Q: The target is a Legionella vir region protein, or possibly one domain of it, and the binder is a nanobody.

Target: MSSTCEKEPNHYDKRIDTLFSRLGSIYGYVWWSCFKTESMLNMAKKEWSEGLHRFDNTVLKDALFYFRENSNFPPTLPQFIERCKASVRRNDFCSAKAELQQRIDTKIALKHIQNLYALLKH

Starting binder: QVQLVESGGGLVQAGGSLRLSCAASGFTISGAYLAWYRQAPGKEREWVAAIDPVSDDTKYADSVKGRFTISRDNAKNTVYLQMNSLKPEDTAVYYCYVQSSSSYWGQGTQVTVSA

Predicted starting complex, target first:
Amino acid sequence: MSSTCEKEPNHYDKRIDTLFSRLGSIYGYVWWSCFKTESMLNMAKKEWSEGLHRFDNTVLKDALFYFRENSNFPPTLPQFIERCKASVRRNDFCSAKAELQQRIDTKIALKHIQNLYALLKH
Amino acid sequence: QVQLVESGGGLVQAGGSLRLSCAASGFTISGAYLAWYRQAPGKEREWVAAIDPVSDDTKYADSVKGRFTISRDNAKNTVYLQMNSLKPEDTAVYYCYVQSSSSYWGQGTQVTVSA
């Protein structure tokens, strides 16, 4: 049975190392004090990588910005994930709103063209 | 290339002192989380001391408070651990840890404290 727990460089996702660095820069030792052993640090990075792999960089940045601007305490992973989900829902809403507005604009343009065509027949 | 190289370990009598150095190359330690961990035989690597990148305050495990001092020299890109009043319980391999945009571990330096 081979051991895989001896990995030393970036194990999971370079984004998680950056995210931990940013959370440490925002919250200082309150963030870092959670990692008293190598096992705790490695498991935390593993859990965050697995929990966040489906979110793109824009979503991760939105969630990080939210905590920087609105929280005196560093998030737990479930709290960070919830902000990521909220960011995805907001982006979907904004995209749906923009698509609806484009369809409304198209319908208005078509009516304008139809009115012009009816005017020219006479 | 990125490297962390620890030095300054060795054999010392209880009550003695050692100063560990961790020289970084290929990246800057300025603004990074800087820490020392240690691993005693049969145990997992455990946190010893750190410099907070935000406040620049130093923090220590209860077992080393008042005896160990972490510091840095940004011009030499080096992290230090001054270890005073050493005890046999401090015997371990000591590892430098740096977290910036990436995380880095040194190769470790052995500290052995004889009774």

Where is the site?

A: It spans helices and loops, including target Asp17, Ser21, Ser25, Tyr29, Trp32 and Lys45. Numbering is sequential along each chain, without an antibody scheme. All structures and binding outcomes here are computed estimates, not measurements.

Q: Each step modifies the incumbent, the best design so far. Binder Ser103, in CDR3, hydrogen-bonds to target Lys45. How does predicted binding shift with Ser103Tyr?

A: Downward, and no reliable pose emerges. The ring may be too bulky here.

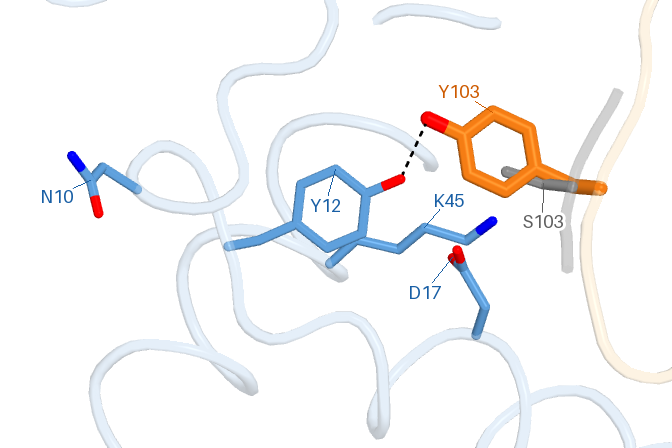
Ser103Tyr near target Asp17 and Lys45, with the old side chain gray, the new orange and target residues blue. Here and below, any dashes link polar atoms that lie close in one sampled model; the text follows the consensus of the predictions, so the two can differ.

Q: How does Ser103Arg, replacing that same partner of Lys45, alter the modelled interaction?

A: It is diminished, and the docking is uncertain. Arginine is long and might also repel the lysine.

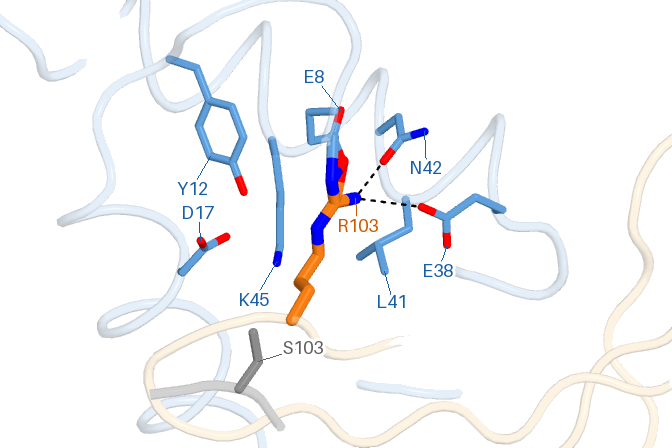
Ser103Arg near target Asp17, Glu38 and Lys45.

Q: Binder Pro53, in CDR2, only grazes target Gly24 and Trp32. Verdict on Pro53Gln?

A: Highly beneficial in the prediction, making a new incumbent. Glutamine hydrogen-bonds to target Ser21, Ser25 and Trp32 and to both serines' backbones, and rests against Gly24. Its amide can donate and accept bonds, which probably outweighs binder Asp52 losing its packing against target Tyr29.

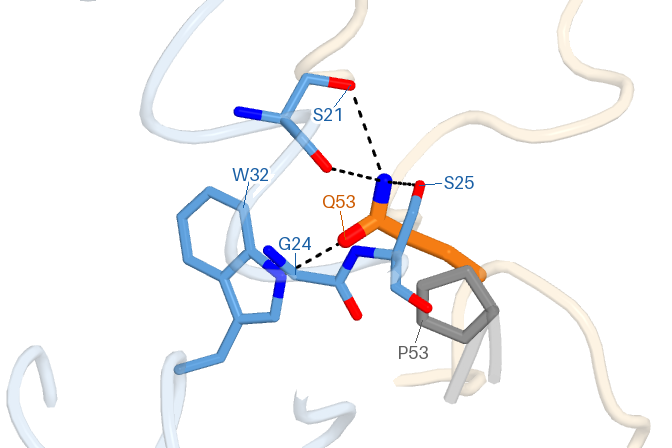
Pro53Gln with target Ser21, Gly24, Ser25 and Trp32.

Q: Binder Ser101 now brushes target Lys14, Asp17 and Thr18, while Ser103 bonds to Lys45. What is the net effect of Ser101Trp with Ser103Phe?

A: A large predicted loss, with no dependable pose. The rings may crowd CDR3, though their effects cannot be separated.

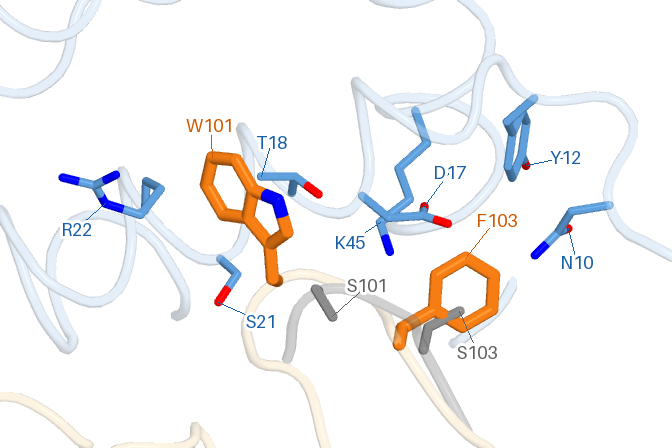
Ser101Trp and Ser103Phe near target Asp17, Thr18 and Lys45.

Q: Would Gln53Leu, replacing the binder's link to target Ser21, Ser25 and Trp32, make binding worse or better?

A: Much worse, by prediction, and the placement becomes doubtful. Leucine is similar in size but has no polar tip, suggesting that the hydrogen bonds matter.

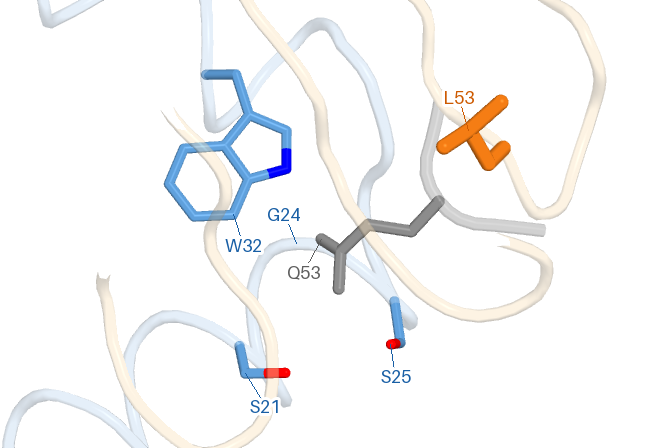
Gln53Leu with target Ser21, Ser25 and Trp32.

Q: Binder Leu34, in CDR1, has no consistent target contact, and Lys59, in CDR2, lies against target Tyr29. Is the variant with Leu34Ala and Lys59Asn a poorer binder?

A: No, it is predicted to be better and becomes the incumbent. Asn59 still meets Tyr29 and Ala34 stays off the interface, so the contacts explain neither the gain nor which substitution supplies it.

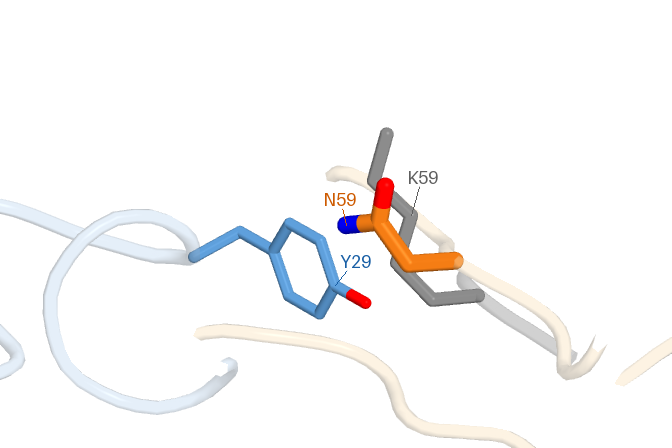
Lys59Asn beside target Tyr29.

Q: Binder Ser103 now hydrogen-bonds to both target Asp17 and Lys45. Does Ser103Ala shift binding?

A: The prediction shifts downward. Alanine merely skims those residues and target Glu6. Smallness alone seems insufficient, and the hydroxyl appears useful.

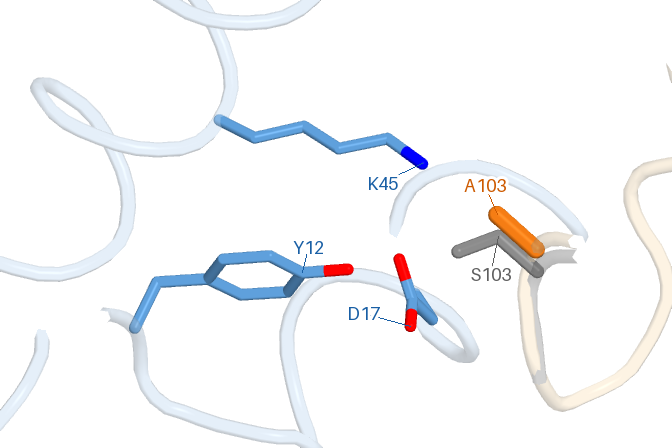
Ser103Ala with target Asp17 and Lys45.

Q: Binder Asp52 hydrogen-bonds to target Tyr29's backbone, while Tyr104, in CDR3, makes no lasting contact. How do Asp52Gln and Tyr104Trp alter the interaction?

A: The modelled interaction is enhanced, and both are carried forward. Gln52 trades that bond for packing against target Gly28 and Tyr29, binder Gln53 picks up a bond to target Ser25's backbone, and Trp104 stays clear. CDR2 may sit better, but neither substitution is tested alone.

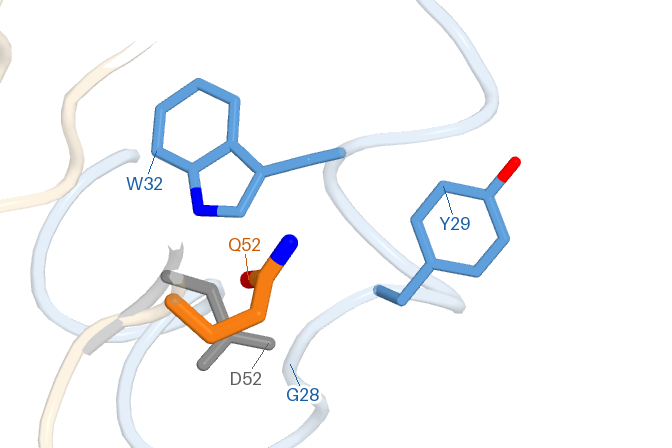
Asp52Gln with target Gly28, Tyr29 and Trp32.

Q: In CDR3, binder Ser100 lightly touches target Asp17, Thr18 and Ser21, and Ser102 grazes Asp17. Verdict on Ser100Arg with Ser102Gly?

A: Detrimental, as computed. The same faint contacts remain, leaving the loss unexplained. Arginine gains no salt bridge to Asp17, and glycine might loosen the loop.

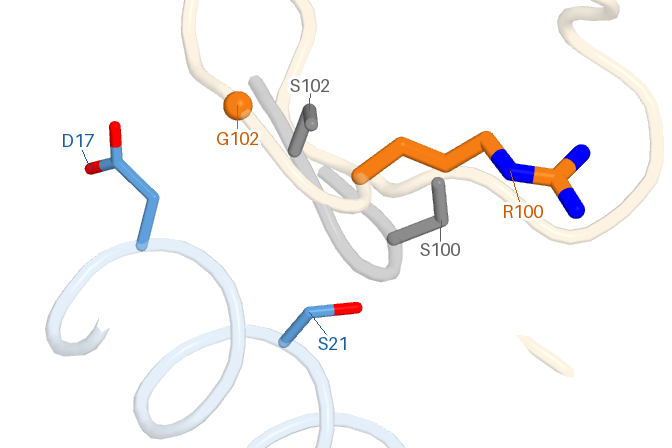
Ser100Arg and Ser102Gly near target Asp17 and Ser21.

Q: Binder Gln99, in CDR3, nestles against target Asp17, Ser21 and Trp32 and hydrogen-bonds to Lys45 and Asp17's backbone. Ser103 bonds to Asp17 and Lys45 too. What is the net effect of Gln99Arg with Ser103Gln?

A: A large predicted loss, without a trustworthy pose. Both side chains grow, plausibly disrupting the bonds around Lys45.

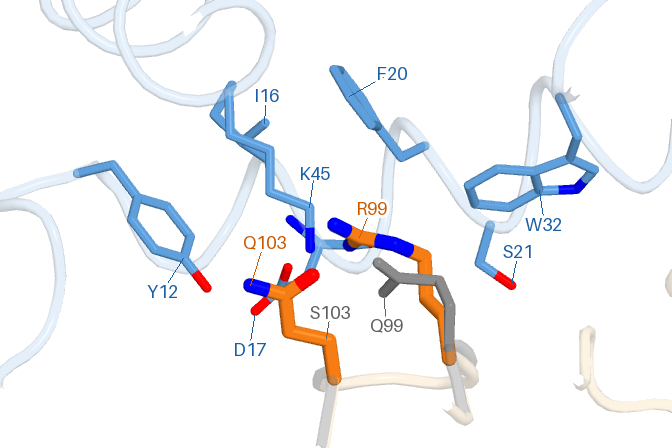
Gln99Arg and Ser103Gln, overlaid on the earlier pose, near target Asp17, Trp32 and Lys45.

Q: Binder Tyr97, in CDR3, leans on target Leu41 and, like Ser103, hydrogen-bonds to Lys45. Would Tyr97Gln with Ser103Asn be worse or better?

A: Much worse in the model, which cannot place the binder reliably. Amides can hydrogen-bond, but perhaps not with the required geometry, and the ring against Leu41 is gone.

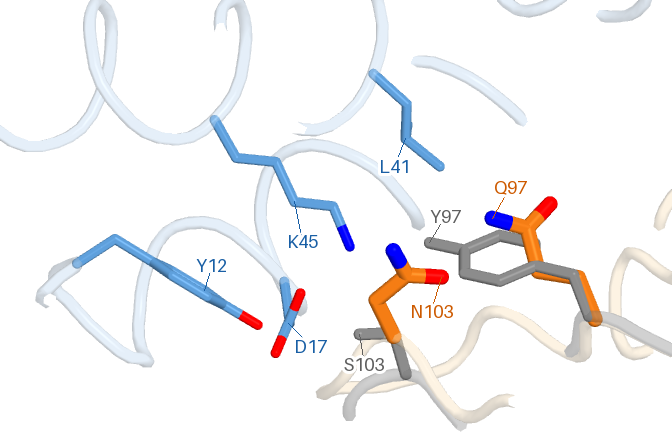
Tyr97Gln and Ser103Asn, overlaid on the earlier pose, near target Asp17, Leu41 and Lys45.

Q: Binder Gln52 lies against target Gly28 and Tyr29, and Gln53 bonds to Ser21, Ser25 and Trp32. Do Gln52Asp and Gln53Gly give a poorer binder?

A: Yes, a far poorer one is predicted. Asp52 only skims target Gly24, Gly28 and Trp32, and Gly53 holds no stable contact. Earlier incumbents tolerate Asp52, so losing Gln53 is probably the larger cost.

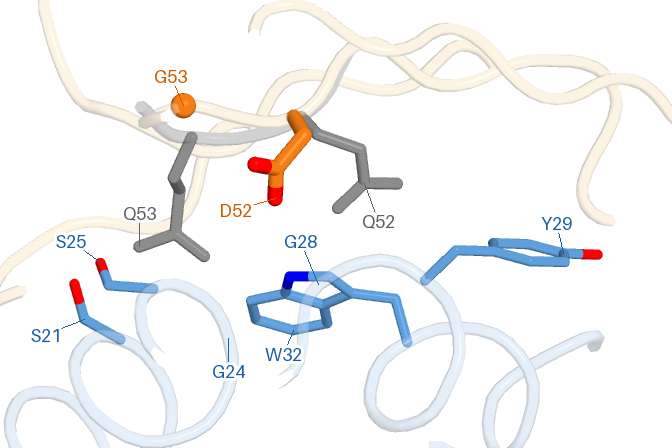
Gln52Asp and Gln53Gly near target Ser21, Ser25, Tyr29 and Trp32.

Q: Binder Tyr33, in CDR1, packs against target Trp32, and Ser103 bridges Asp17 and Lys45. How does binding shift with Tyr33Asn and Ser103Tyr?

A: Sharply downward in the prediction, with no settled pose. Ser103Tyr is unfavorable alone in the starting design, so the cost of losing ring 33 is unclear.

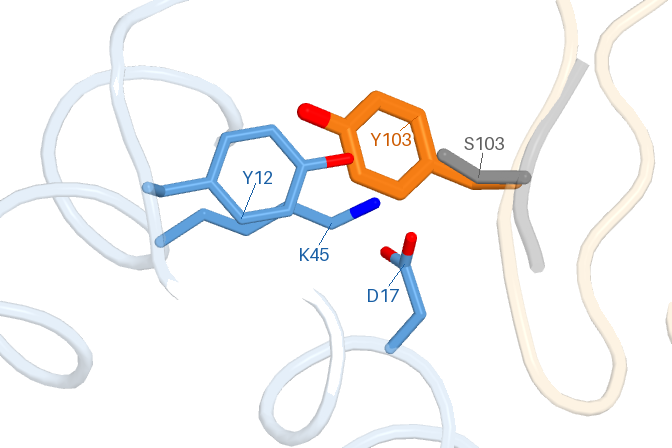
Ser103Tyr, overlaid on the earlier pose, near target Asp17 and Lys45.

Q: Binder Gln99 contacts target Asp17, Ser21, Trp32 and Lys45, while Ser102 brushes Asp17. How do Gln99Tyr and Ser102His alter the interaction?

A: It is expected to be greatly diminished, and the docking is unreliable. A rigid ring may fit poorly in Gln99's closely surrounded spot, though histidine could contribute.

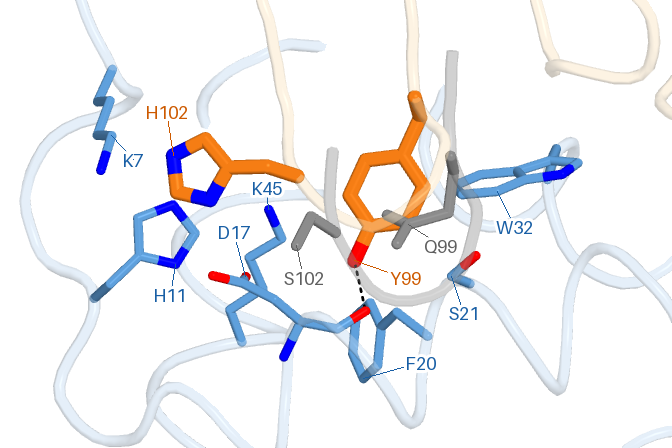
Gln99Tyr and Ser102His near target Asp17, Trp32 and Lys45.

Q: Binder Tyr33 and Gln53 both meet target Trp32, with Gln53 also bonding to Ser21 and Ser25. Verdict on Tyr33Phe with Gln53Arg?

A: Severely detrimental as modelled, leaving no credible pose. Arginine is longer than glutamine and cannot accept hydrogen bonds, a likely problem, but Tyr33's missing hydroxyl may also count.

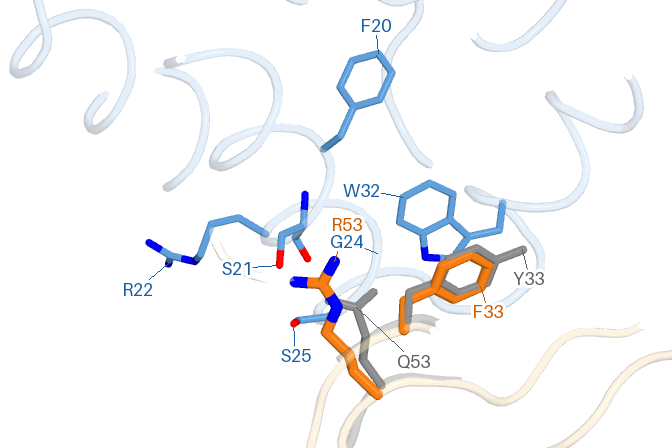
Gln53Arg and Tyr33Phe, overlaid on the earlier pose, near target Ser21, Ser25 and Trp32.

Q: Binder Ser102 has just a glancing contact with target Asp17. What is the net effect of Ser102Asn?

A: Essentially none is predicted, so the incumbent stays. Asparagine touches Asp17 just as lightly, suggesting a peripheral position.

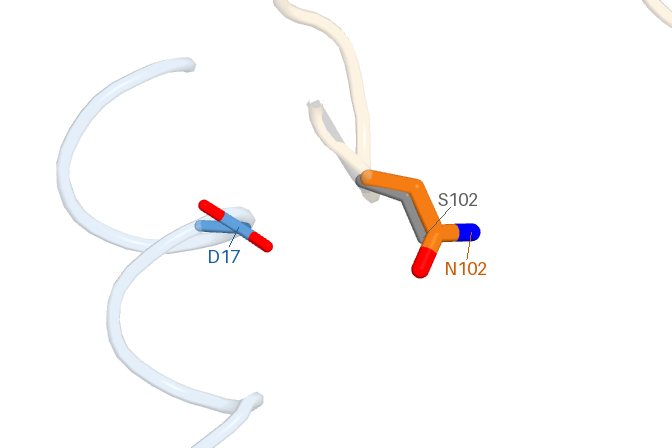
Ser102Asn near target Asp17.

Q: Binder Asn59 rests on target Tyr29, and Tyr97 engages Leu41 and Lys45. Would Asn59Ser with Tyr97Ile be worse or better?

A: Far worse, by prediction, with the placement uncertain. Isoleucine cannot bond to Lys45 and serine may fall short of Tyr29, so either could be responsible.

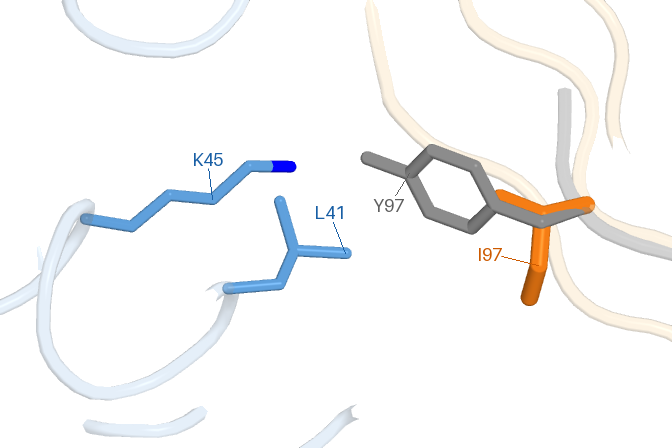
Tyr97Ile, overlaid on the earlier pose, near target Leu41 and Lys45.

Q: Binder Tyr97 offers its ring to target Leu41 and its hydroxyl to Lys45. Is Tyr97Phe a poorer binder?

A: Yes, it is predicted to be poorer. Phenylalanine keeps the Leu41 packing but loses the Lys45 bond, which points to the hydroxyl's value.

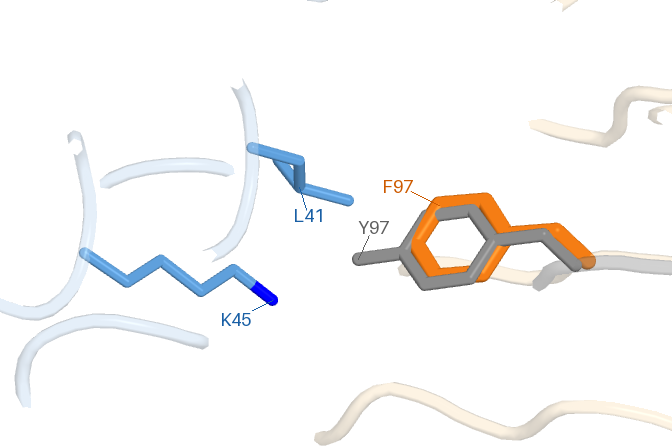
Tyr97Phe with target Leu41 and Lys45.

Q: Which design is best overall?

A: The one carrying Leu34Ala, Asp52Gln, Pro53Gln, Lys59Asn and Tyr104Trp. Its predicted binding far exceeds the starting design's, with a confidently modelled interface.

Final binder: QVQLVESGGGLVQAGGSLRLSCAASGFTISGAYAAWYRQAPGKEREWVAAIQQVSDDTNYADSVKGRFTISRDNAKNTVYLQMNSLKPEDTAVYYCYVQSSSSWWGQGTQVTVSA

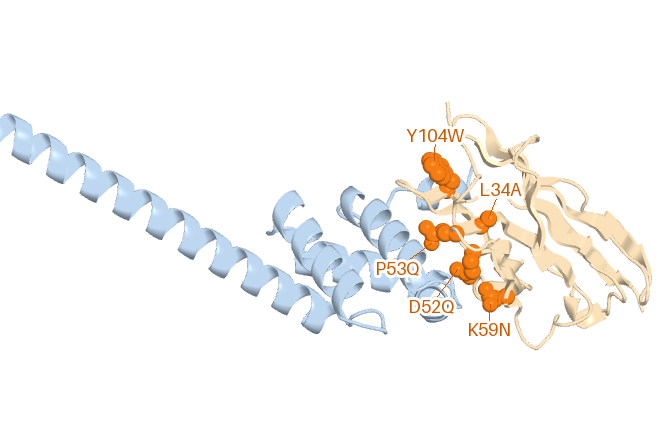
The final complex, with the target pale blue, the binder pale orange and changed side chains as orange spheres.

Q: What does this target want from a binder?

A: The predictions favor precisely placed, neutral polar groups. Most clearly, they favor glutamine at binder position 53, bonding to target Ser21, Ser25 and Trp32. Around target Lys45 they favor binder Tyr97 for its hydroxyl, Ser103 for a small hydroxyl that also reaches target Asp17, and probably Gln99, which is only replaced in paired substitutions.

Binder Gln52 and Asn59 cover target Tyr29, and binder Tyr33 meets target Trp32, though their individual worth is unresolved. Framework Tyr37, Glu44, Arg45 and Trp47 hold the target from Phe35 to Ser39, including a salt bridge from Arg45 to target Glu38, and are never varied.

Binder position 102 tolerates asparagine. The predictions disfavor bulk at 103, removing the hydroxyl at 97 or 103, and giving up the amide at 53.